Q: How does a binder grip a surface where a few greasy side chains lie among lysines, arginines and glutamates? It has to cover the nonpolar patch while finding partners for the polar groups around it. The site belongs to a bacterial HTH cro/C1-type domain-containing protein, and the binder is a nanobody.

Target sequence: MLNRVKLFRIEKNLSQKKLAELVGVTRQTIGLIEKGQYNPTLHLCLQICYQLDKTLDQVFWIDQSEARKVEKS

Starting nanobody: QVQLVESGGGLVQPGGSLRLSCVASGFTDDDYDDYAMGWFRQAPGKEREGLSRIINVGGSYTSYSDSVKGRFTISRDNAKNTVYLQMNSLKPEDTAVYYCARINVEADEDYPRYYWGQGTQVTVSS

Modelled complex:
Amino acid sequence: MLNRVKLFRIEKNLSQKKLAELVGVTRQTIGLIEKGQYNPTLHLCLQICYQLDKTLDQVFWIDQSEARKVEKS
Amino acid sequence: QVQLVESGGGLVQPGGSLRLSCVASGFTDDDYDDYAMGWFRQAPGKEREGLSRIINVGGSYTSYSDSVKGRFTISRDNAKNTVYLQMNSLKPEDTAVYYCARINVEADEDYPRYYWGQGTQVTVSS
């Protein structure tokens, strides 16, 4: 899932380690999210957004063409 | 040896404009865009204040403090390793030493690492 987690994490001066601690996941999970290689639950997406002071659409926006694709996870 | 060198400061009348430059050298960054470049200022007797940032993740992203939004513009020229701050509609309260900074955010570190320039004086007075 494409996202702007890395961008806004850097804007807040947060390391992957620190963001992971704040939302209760591993640093590796944050790394996979940033690479688009992990599909977080809605709850985790919201926790990330709260820590970044952003909304879901600011962080987890995907283009409409990408949203119409069917992916297995 | 890492270095940031600011230039372009000086004396200007209220309402005037200045463009600051910050040339970066000596940074050995392999493939990472896990840093921001930023402009800060410090007036006598006050704390250093963040003004603007530019981040190259997924293209260029810029942000501004409320005190300078709409008047100041950050930009960069990667070929010259240079970051700029265009300052328009200058006011006497903008008088300060302006600092360029590089802010490295390492994946496994608890805290960001700041690299500072020596600063350039901007004075807004009639």

A: The starting design divides the job among its loops. CDR1 aspartates pair with target Lys6, CDR2 covers the helix bearing Leu7, Phe8, Ile10 and Glu11, and CDR3 follows the target loop from Asn13 to Ser15, reaching Gln16, Lys17 and Arg27. Numbering is sequential along each chain, with no antibody scheme. Every structure and outcome here is computed by a prediction model, with nothing measured in a lab.

Q: Each trial is compared with the best design so far, the parent sequence. What does Asp108→Thr do in the binder's CDR3?

A: Predicted binding is about the same, and the mutation is not kept. Aspartate lies against target Arg27 and forms a salt bridge with it, while threonine keeps the contact without the charge. That suggests the salt bridge contributes little.

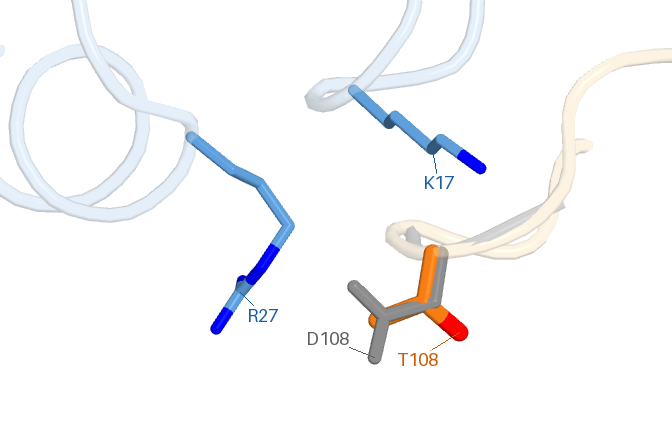
Asp108→Thr, with the old side chain in gray, the new one in orange, and target Lys17 and Arg27 in blue. Dashes in these pictures mark polar contacts in a single prediction; a bond that most other predictions lack is treated as absent in the text.

Q: What about Asp33→Leu/Val105→Gln/Tyr114→Asn?

A: This trial is predicted to bind far worse. In the parent sequence, Asp33 in CDR1 pairs with target Lys6. In CDR3, Val105 rests on target Asn13 and Leu14, and Tyr114 hydrogen-bonds to Asn13. The variant cannot be placed reliably, so its contacts are unknown and no single mutation can be blamed.

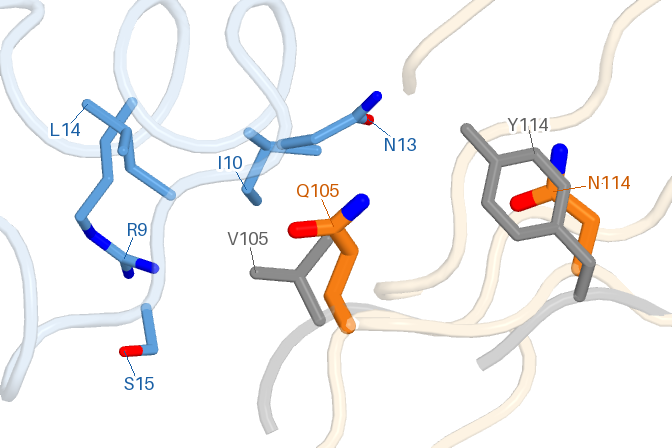
Val105→Gln/Tyr114→Asn, laid onto the parent pose near target Ile10, Asn13 and Leu14.

Q: And Asp34→Phe/Ala107→Asn/Asp110→Gln?

A: The predicted effect is strongly negative. The binder gives up two acids that form salt bridges, Asp34 with target Lys6 and Asp110 with target Lys17. It also alters Ala107, whose backbone bonds to that of target Gln16 and Lys17. Lost charge pairing is a plausible cause, but there is no dependable pose to check.

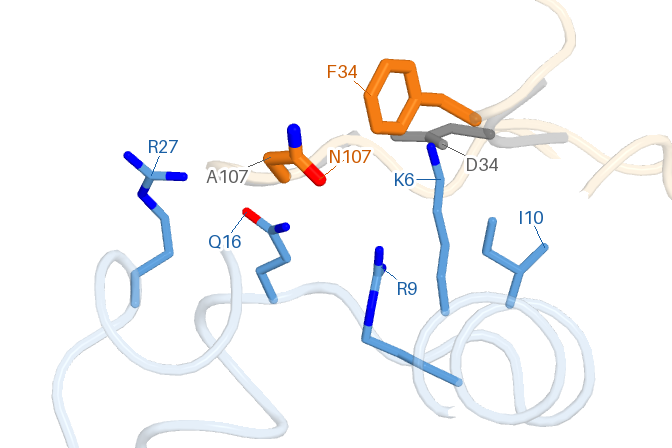
Asp34→Phe/Ala107→Asn with target Lys6, Arg9, Ile10, Gln16 and Arg27.

Q: How does Arg53→Gln fare in CDR2?

A: It is predicted to strengthen binding and joins the parent sequence. Like arginine, glutamine hydrogen-bonds to target Asn13 and the backbone of Glu11. Nearby, binder Ile103 now settles against Asn13, while Tyr114 loses its hydrogen bond there. A shorter, neutral side chain may supply the same bonds more comfortably on a target rich in positive charge.

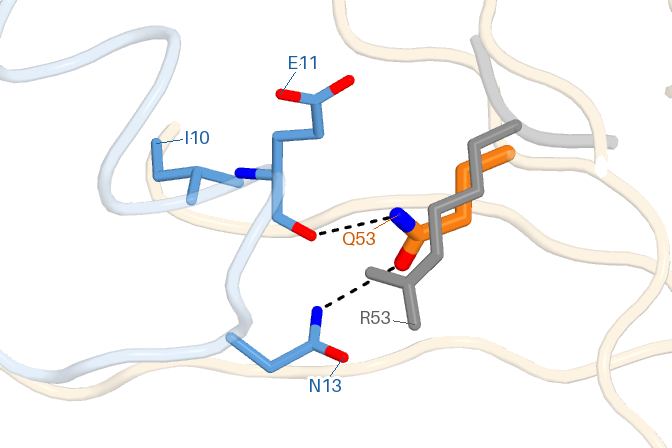
Arg53→Gln beside target Ile10, Glu11 and Asn13.

Q: What happens with Ile55→Val, in the same loop?

A: It ranks about level, so isoleucine stays. Valine is one carbon smaller but still touches target Leu7, Ile10 and Glu11, so either branched side chain seems able to cover the patch. Binder Tyr61 loses its hydrogen bond to Glu11 at no evident cost.

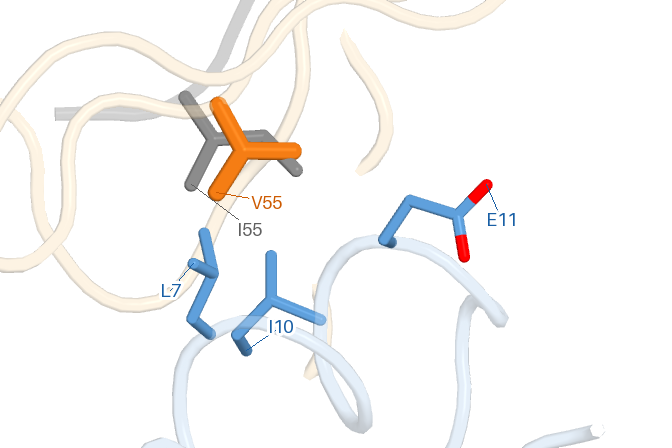
Ile55→Val with target Leu7, Ile10 and Glu11.

Q: And Tyr61→Met, also in CDR2?

A: This mutation is predicted to weaken binding greatly. Tyrosine lies across target Leu7, Phe8 and Glu11 and hydrogen-bonds to that glutamate, whereas the methionine variant has no trustworthy placement. A flexible nonpolar chain apparently cannot stand in for a flat ring with a polar tip.

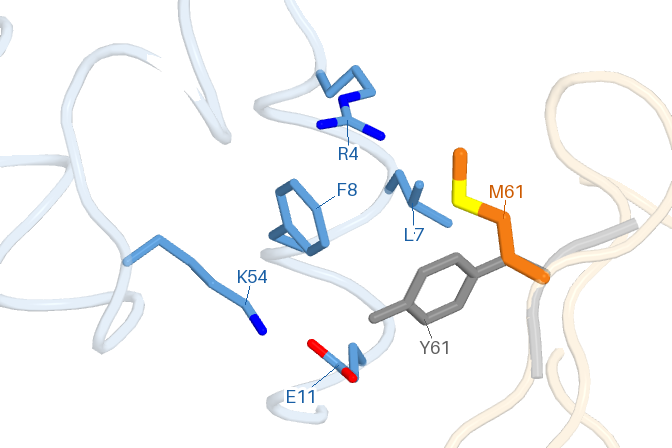
Tyr61→Met, laid onto the parent pose near target Leu7, Phe8 and Glu11.

Q: What about the combination Tyr61→Met/Pro112→Thr?

A: It ranks far lower. Met61 sits against target Leu2, Asn3 and Arg4, away from the tyrosine's patch, and Thr112 in CDR3 only grazes target Asn13, where proline rests. Binder Gln53 loses both hydrogen bonds, and Asp34 leaves target Ile10 and comes near the like-charged Glu34. The binder seems to shift, and new contacts from its Ala36 and Ile55 do not compensate.

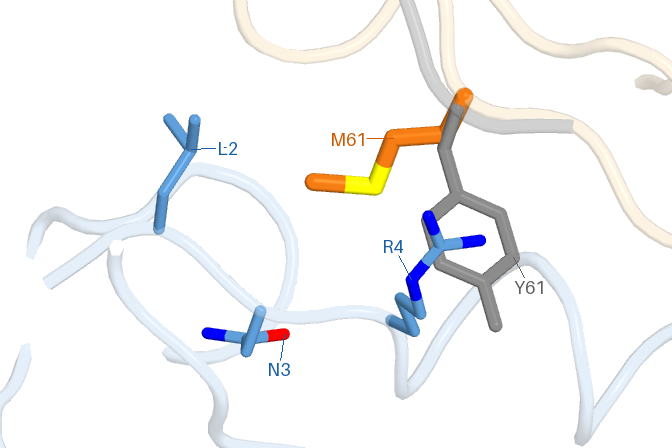
Tyr61→Met near target Leu2, Asn3 and Arg4, with the old binder laid onto the new pose.

Q: What does Gln53→Arg/Ala107→Gly/Glu109→Asp do?

A: It is predicted to impair binding. Arg53 keeps the glutamine's hydrogen bonds, but target Asn13 loses binder Ile103 and regains Tyr114. Gly107 trades packing against target Gln16 for extra backbone bonds to Gln16 and Arg27, and Asp109 retains the backbone bond to target Ser15. Restoring arginine probably contributes, since glutamine ranks higher when that position alone changes.

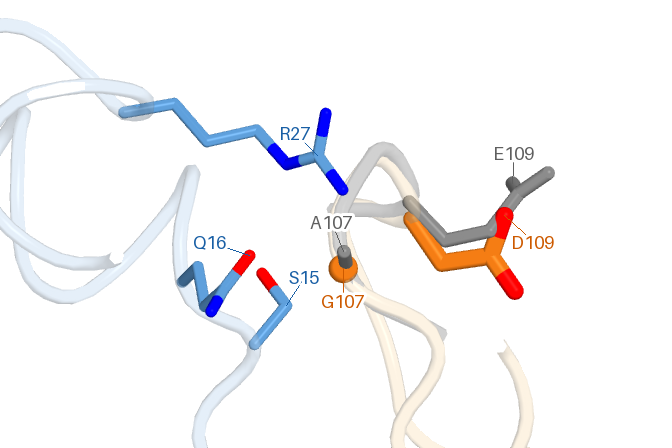
Ala107→Gly/Glu109→Asp with target Ser15, Gln16 and Arg27.

Q: How about Tyr61→Trp/Glu109→Gln/Pro112→Gln?

A: This trial is predicted to bind much worse. Tryptophan still covers target Leu7 and Phe8 and hydrogen-bonds to Glu11, but the new glutamines lose hold of target Ser15 and Asn13. Binder Gln53 and Ile103 also let go of Asn13, although Glu106 gains a salt bridge to target Arg9. The damage may lie along the target loop, so tryptophan itself cannot be judged.

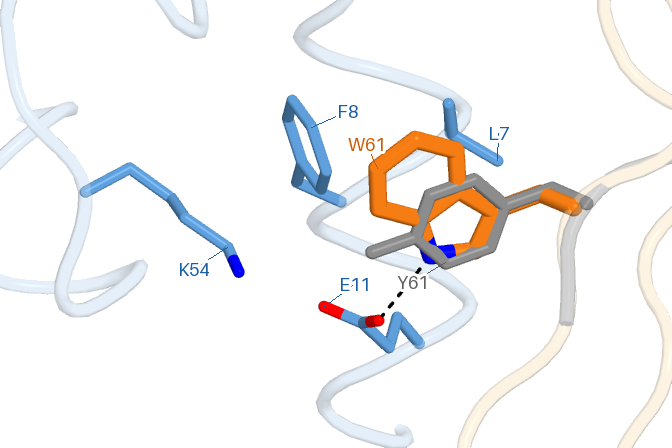
Tyr61→Trp with target Leu7, Phe8, Glu11 and Lys54.

Q: And Asn56→Glu/Glu106→Pro?

A: The predicted effect is positive, and both mutations are carried forward. The contacts do not explain it: before and after, position 56 in CDR2 has no stable target partner, and position 106 in CDR3 just brushes target Ser15. Proline might stiffen the loop in a useful shape, but that is conjecture, and neither mutation is tested alone.

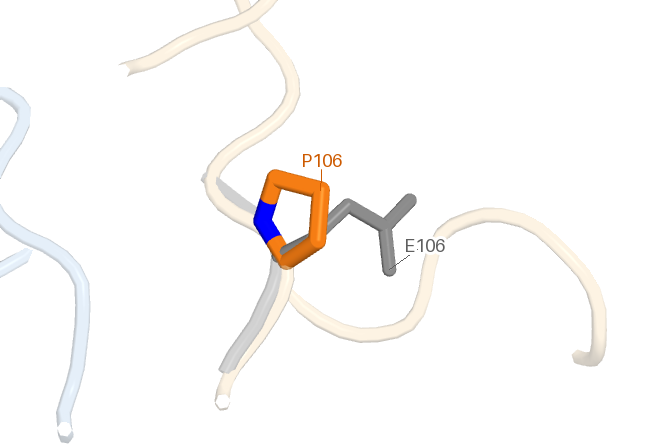
Glu106→Pro, with no target residue close enough to be drawn.

Q: What comes of Asp108→Gln?

A: Predicted binding is essentially unchanged, and the parent sequence stands. Here aspartate touches target Arg27 without a salt bridge, and glutamine does likewise, while binder Ser63 gains a contact with target Glu11. As with threonine, negative charge seems optional at this position.

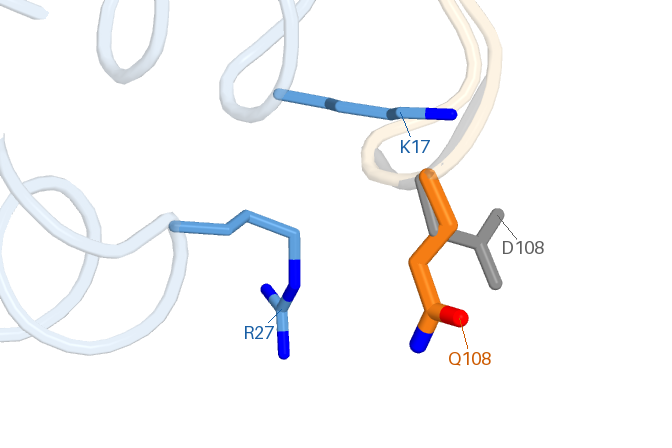
Asp108→Gln beside target Lys17 and Arg27.

Q: How does Gln53→Arg/Ala107→Gly/Glu109→Asp fare on the current parent sequence?

A: It again ranks lower. Arg53 bonds to target Asn13 but now misses the Glu11 backbone. Gly107 loses the packing against target Gln16, though the backbone bonds to Lys17 and Ser15 survive. Binder Ile103 once more leaves Asn13, which suggests that this contact depends on having glutamine rather than arginine at 53.

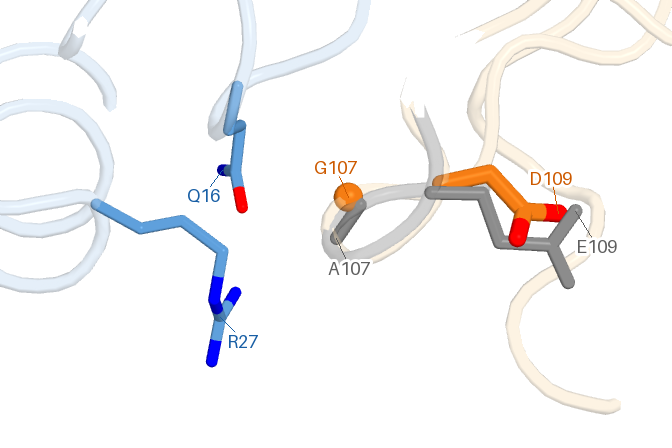
Ala107→Gly/Glu109→Asp with target Gln16 and Arg27.

Q: What about Tyr61→Arg/Ala107→Ile/Asp110→Ser?

A: The combination is predicted to impair binding severely. It removes the ring covering target Leu7 and Phe8, puts a branched side chain where alanine meets target Gln16, and drops the acid paired with target Lys17. No reliable pose emerges to help separate these effects.

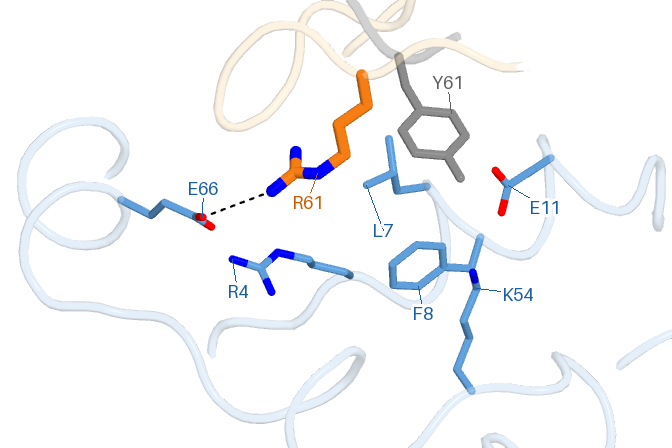
Tyr61→Arg with target residues including Leu7, Phe8 and Glu11.

Q: What does Tyr35→Asp do in CDR1?

A: It is predicted to weaken binding. Tyrosine only skims target Ile10, and aspartate has no lasting contact. However, neighboring binder Asp34 loses its salt bridge to target Arg9 and its contact with Ile10, and binder Ile103 comes off target Asn13. The ring may therefore support the loops that do the touching.

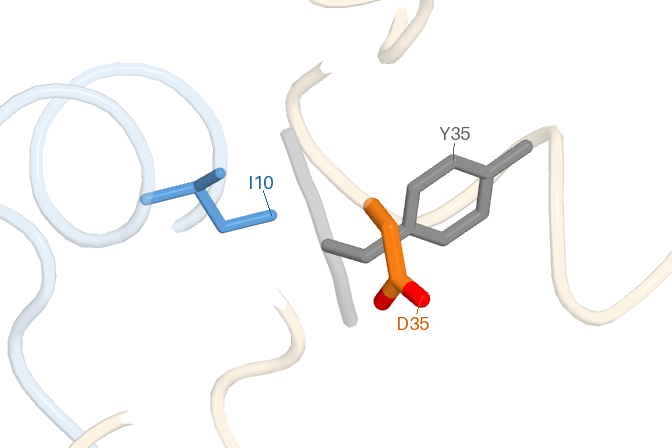
Tyr35→Asp near target Ile10.

Q: And Ala107→Trp in CDR3?

A: The predicted effect is neutral, so alanine remains. Tryptophan preserves the contact with target Gln16 and the backbone bond to Lys17, and also reaches Arg27, while binder Val105 loses touch with target Ser15. There seems to be room for bulk here, but no net reward.

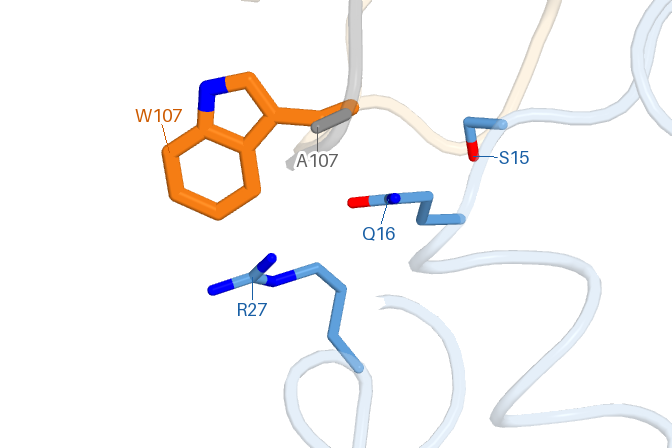
Ala107→Trp with target Ser15, Gln16 and Arg27.

Q: How does Tyr61→Lys compare?

A: It ranks far lower, and the model finds no convincing arrangement for the complex. Lysine could in principle pair with target Glu11, but it lacks the broad face that tyrosine lays on Leu7 and Phe8, which may matter more.

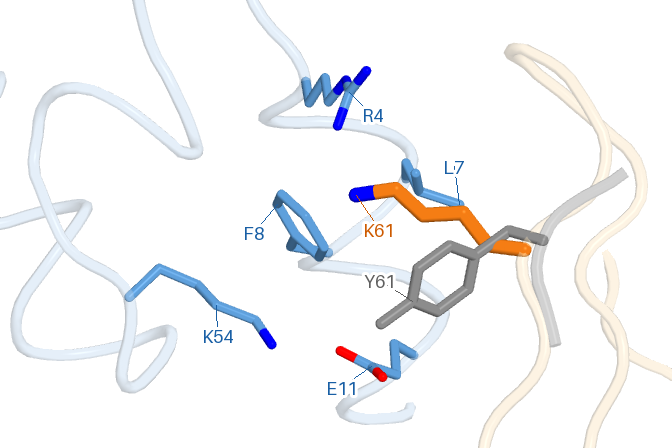
Tyr61→Lys, laid onto the parent pose near target Arg4, Leu7, Phe8 and Glu11.

Q: And Tyr61→Arg by itself?

A: It is predicted to bind far worse, again with an uncertain pose. This mutation alone could account for the fall of the earlier triple containing it. Since neutral methionine also fares badly, losing the tyrosine's fit against the target helix is a better general explanation than added positive charge.

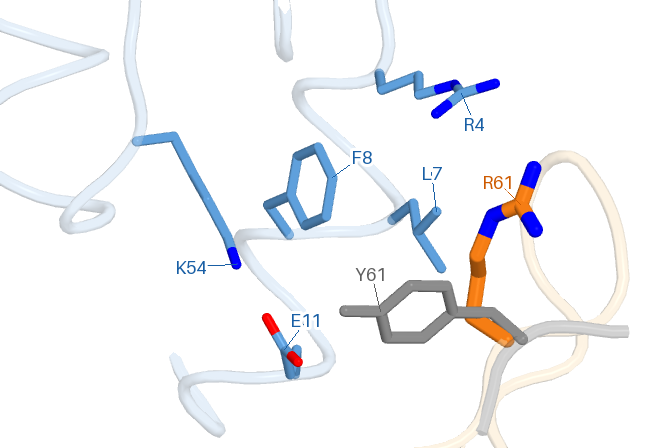
Tyr61→Arg, laid onto the parent pose near target Leu7, Phe8 and Glu11.

Q: What happens with Val105→Ile/Asp108→Tyr/Tyr111→Glu, all in CDR3?

A: This trial is predicted to improve binding and becomes the parent sequence. Isoleucine keeps valine's contacts with target Asn13, Leu14 and Ser15 and extends to Ile10. Tyr108 adds a hydrogen bond to the existing contact with target Arg27, while position 111 has no steady partner either way. Binder Asp110 gains packing against target Lys17, and Pro112 leaves Asn13. Fuller coverage may explain the gain, but the credit cannot be divided.

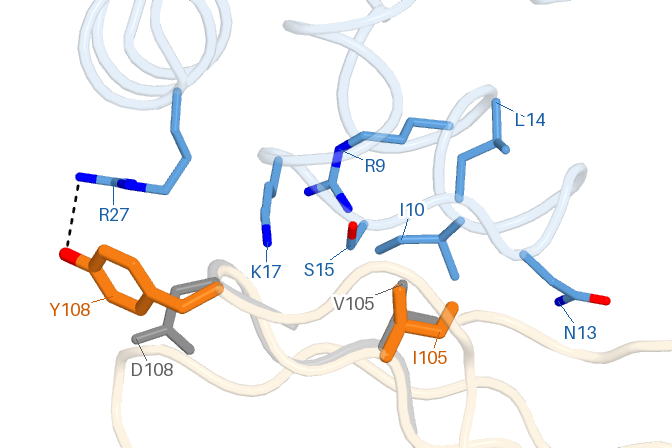
Val105→Ile/Asp108→Tyr with target residues including Ile10, Asn13, Leu14, Ser15 and Arg27.

Q: And Ile55→Gln/Tyr61→Phe/Pro106→Leu?

A: The predicted effect is sharply negative, and the binder cannot be positioned with confidence. Glutamine brings a polar group where isoleucine covers target Leu7 and Ile10, phenylalanine lacks the hydroxyl that bonds to target Glu11, and leucine removes proline's restraint on CDR3. Any of these could matter, so this trial does not show that the hydroxyl is essential.

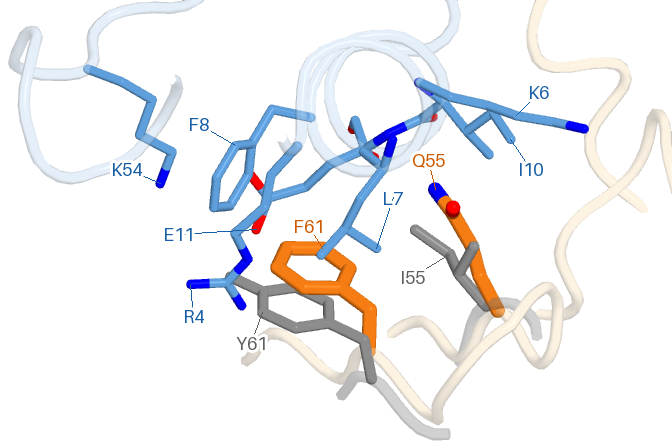
Ile55→Gln/Tyr61→Phe, laid onto the parent pose near target Leu7, Phe8, Ile10 and Glu11.

Q: Which design ranks highest overall?

A: The one carrying Arg53→Gln/Asn56→Glu/Val105→Ile/Glu106→Pro/Asp108→Tyr/Tyr111→Glu. It is predicted to bind far better than the start, with moderate confidence in its modelled interface.

Final sequence: QVQLVESGGGLVQPGGSLRLSCVASGFTDDDYDDYAMGWFRQAPGKEREGLSQIIEVGGSYTSYSDSVKGRFTISRDNAKNTVYLQMNSLKPEDTAVYYCARINIPAYEDEPRYYWGQGTQVTVSS

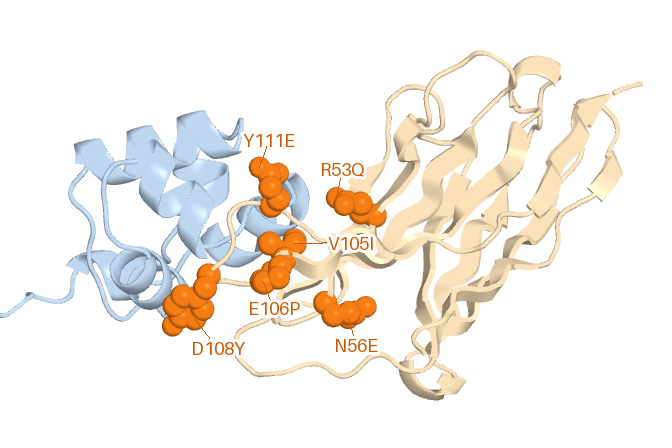
The whole final complex, with the target in pale blue, the binder in pale orange and side chains that differ from the start as orange spheres.

Q: So what does this target want from a binder?

A: On the helix bearing target Leu7 and Phe8, the predictions favor tyrosine at binder position 61 and a branched nonpolar residue, isoleucine or valine, at 55. They prefer neutral glutamine to arginine at 53 for bonding to target Asn13 and the Glu11 backbone.

Along the target loop, the favored design uses Ile103 and Ile105 for packing, with backbone bonds from 107 and 109 to target Lys17 and Ser15. Its Asp34 pairs with target Lys6 and Arg9, and its Asp110 with Lys17, though neither acid is tested alone. Positions 107 and 108 tolerate some variety. Glu56 with Pro106, and Ile105 with Tyr108 and Glu111, are supported only as sets.

The predictions argue against restoring Arg53, against putting aspartate in place of Tyr35 despite that ring's slight contact, and most strongly against replacing Tyr61 with a flexible chain, whether neutral or positively charged.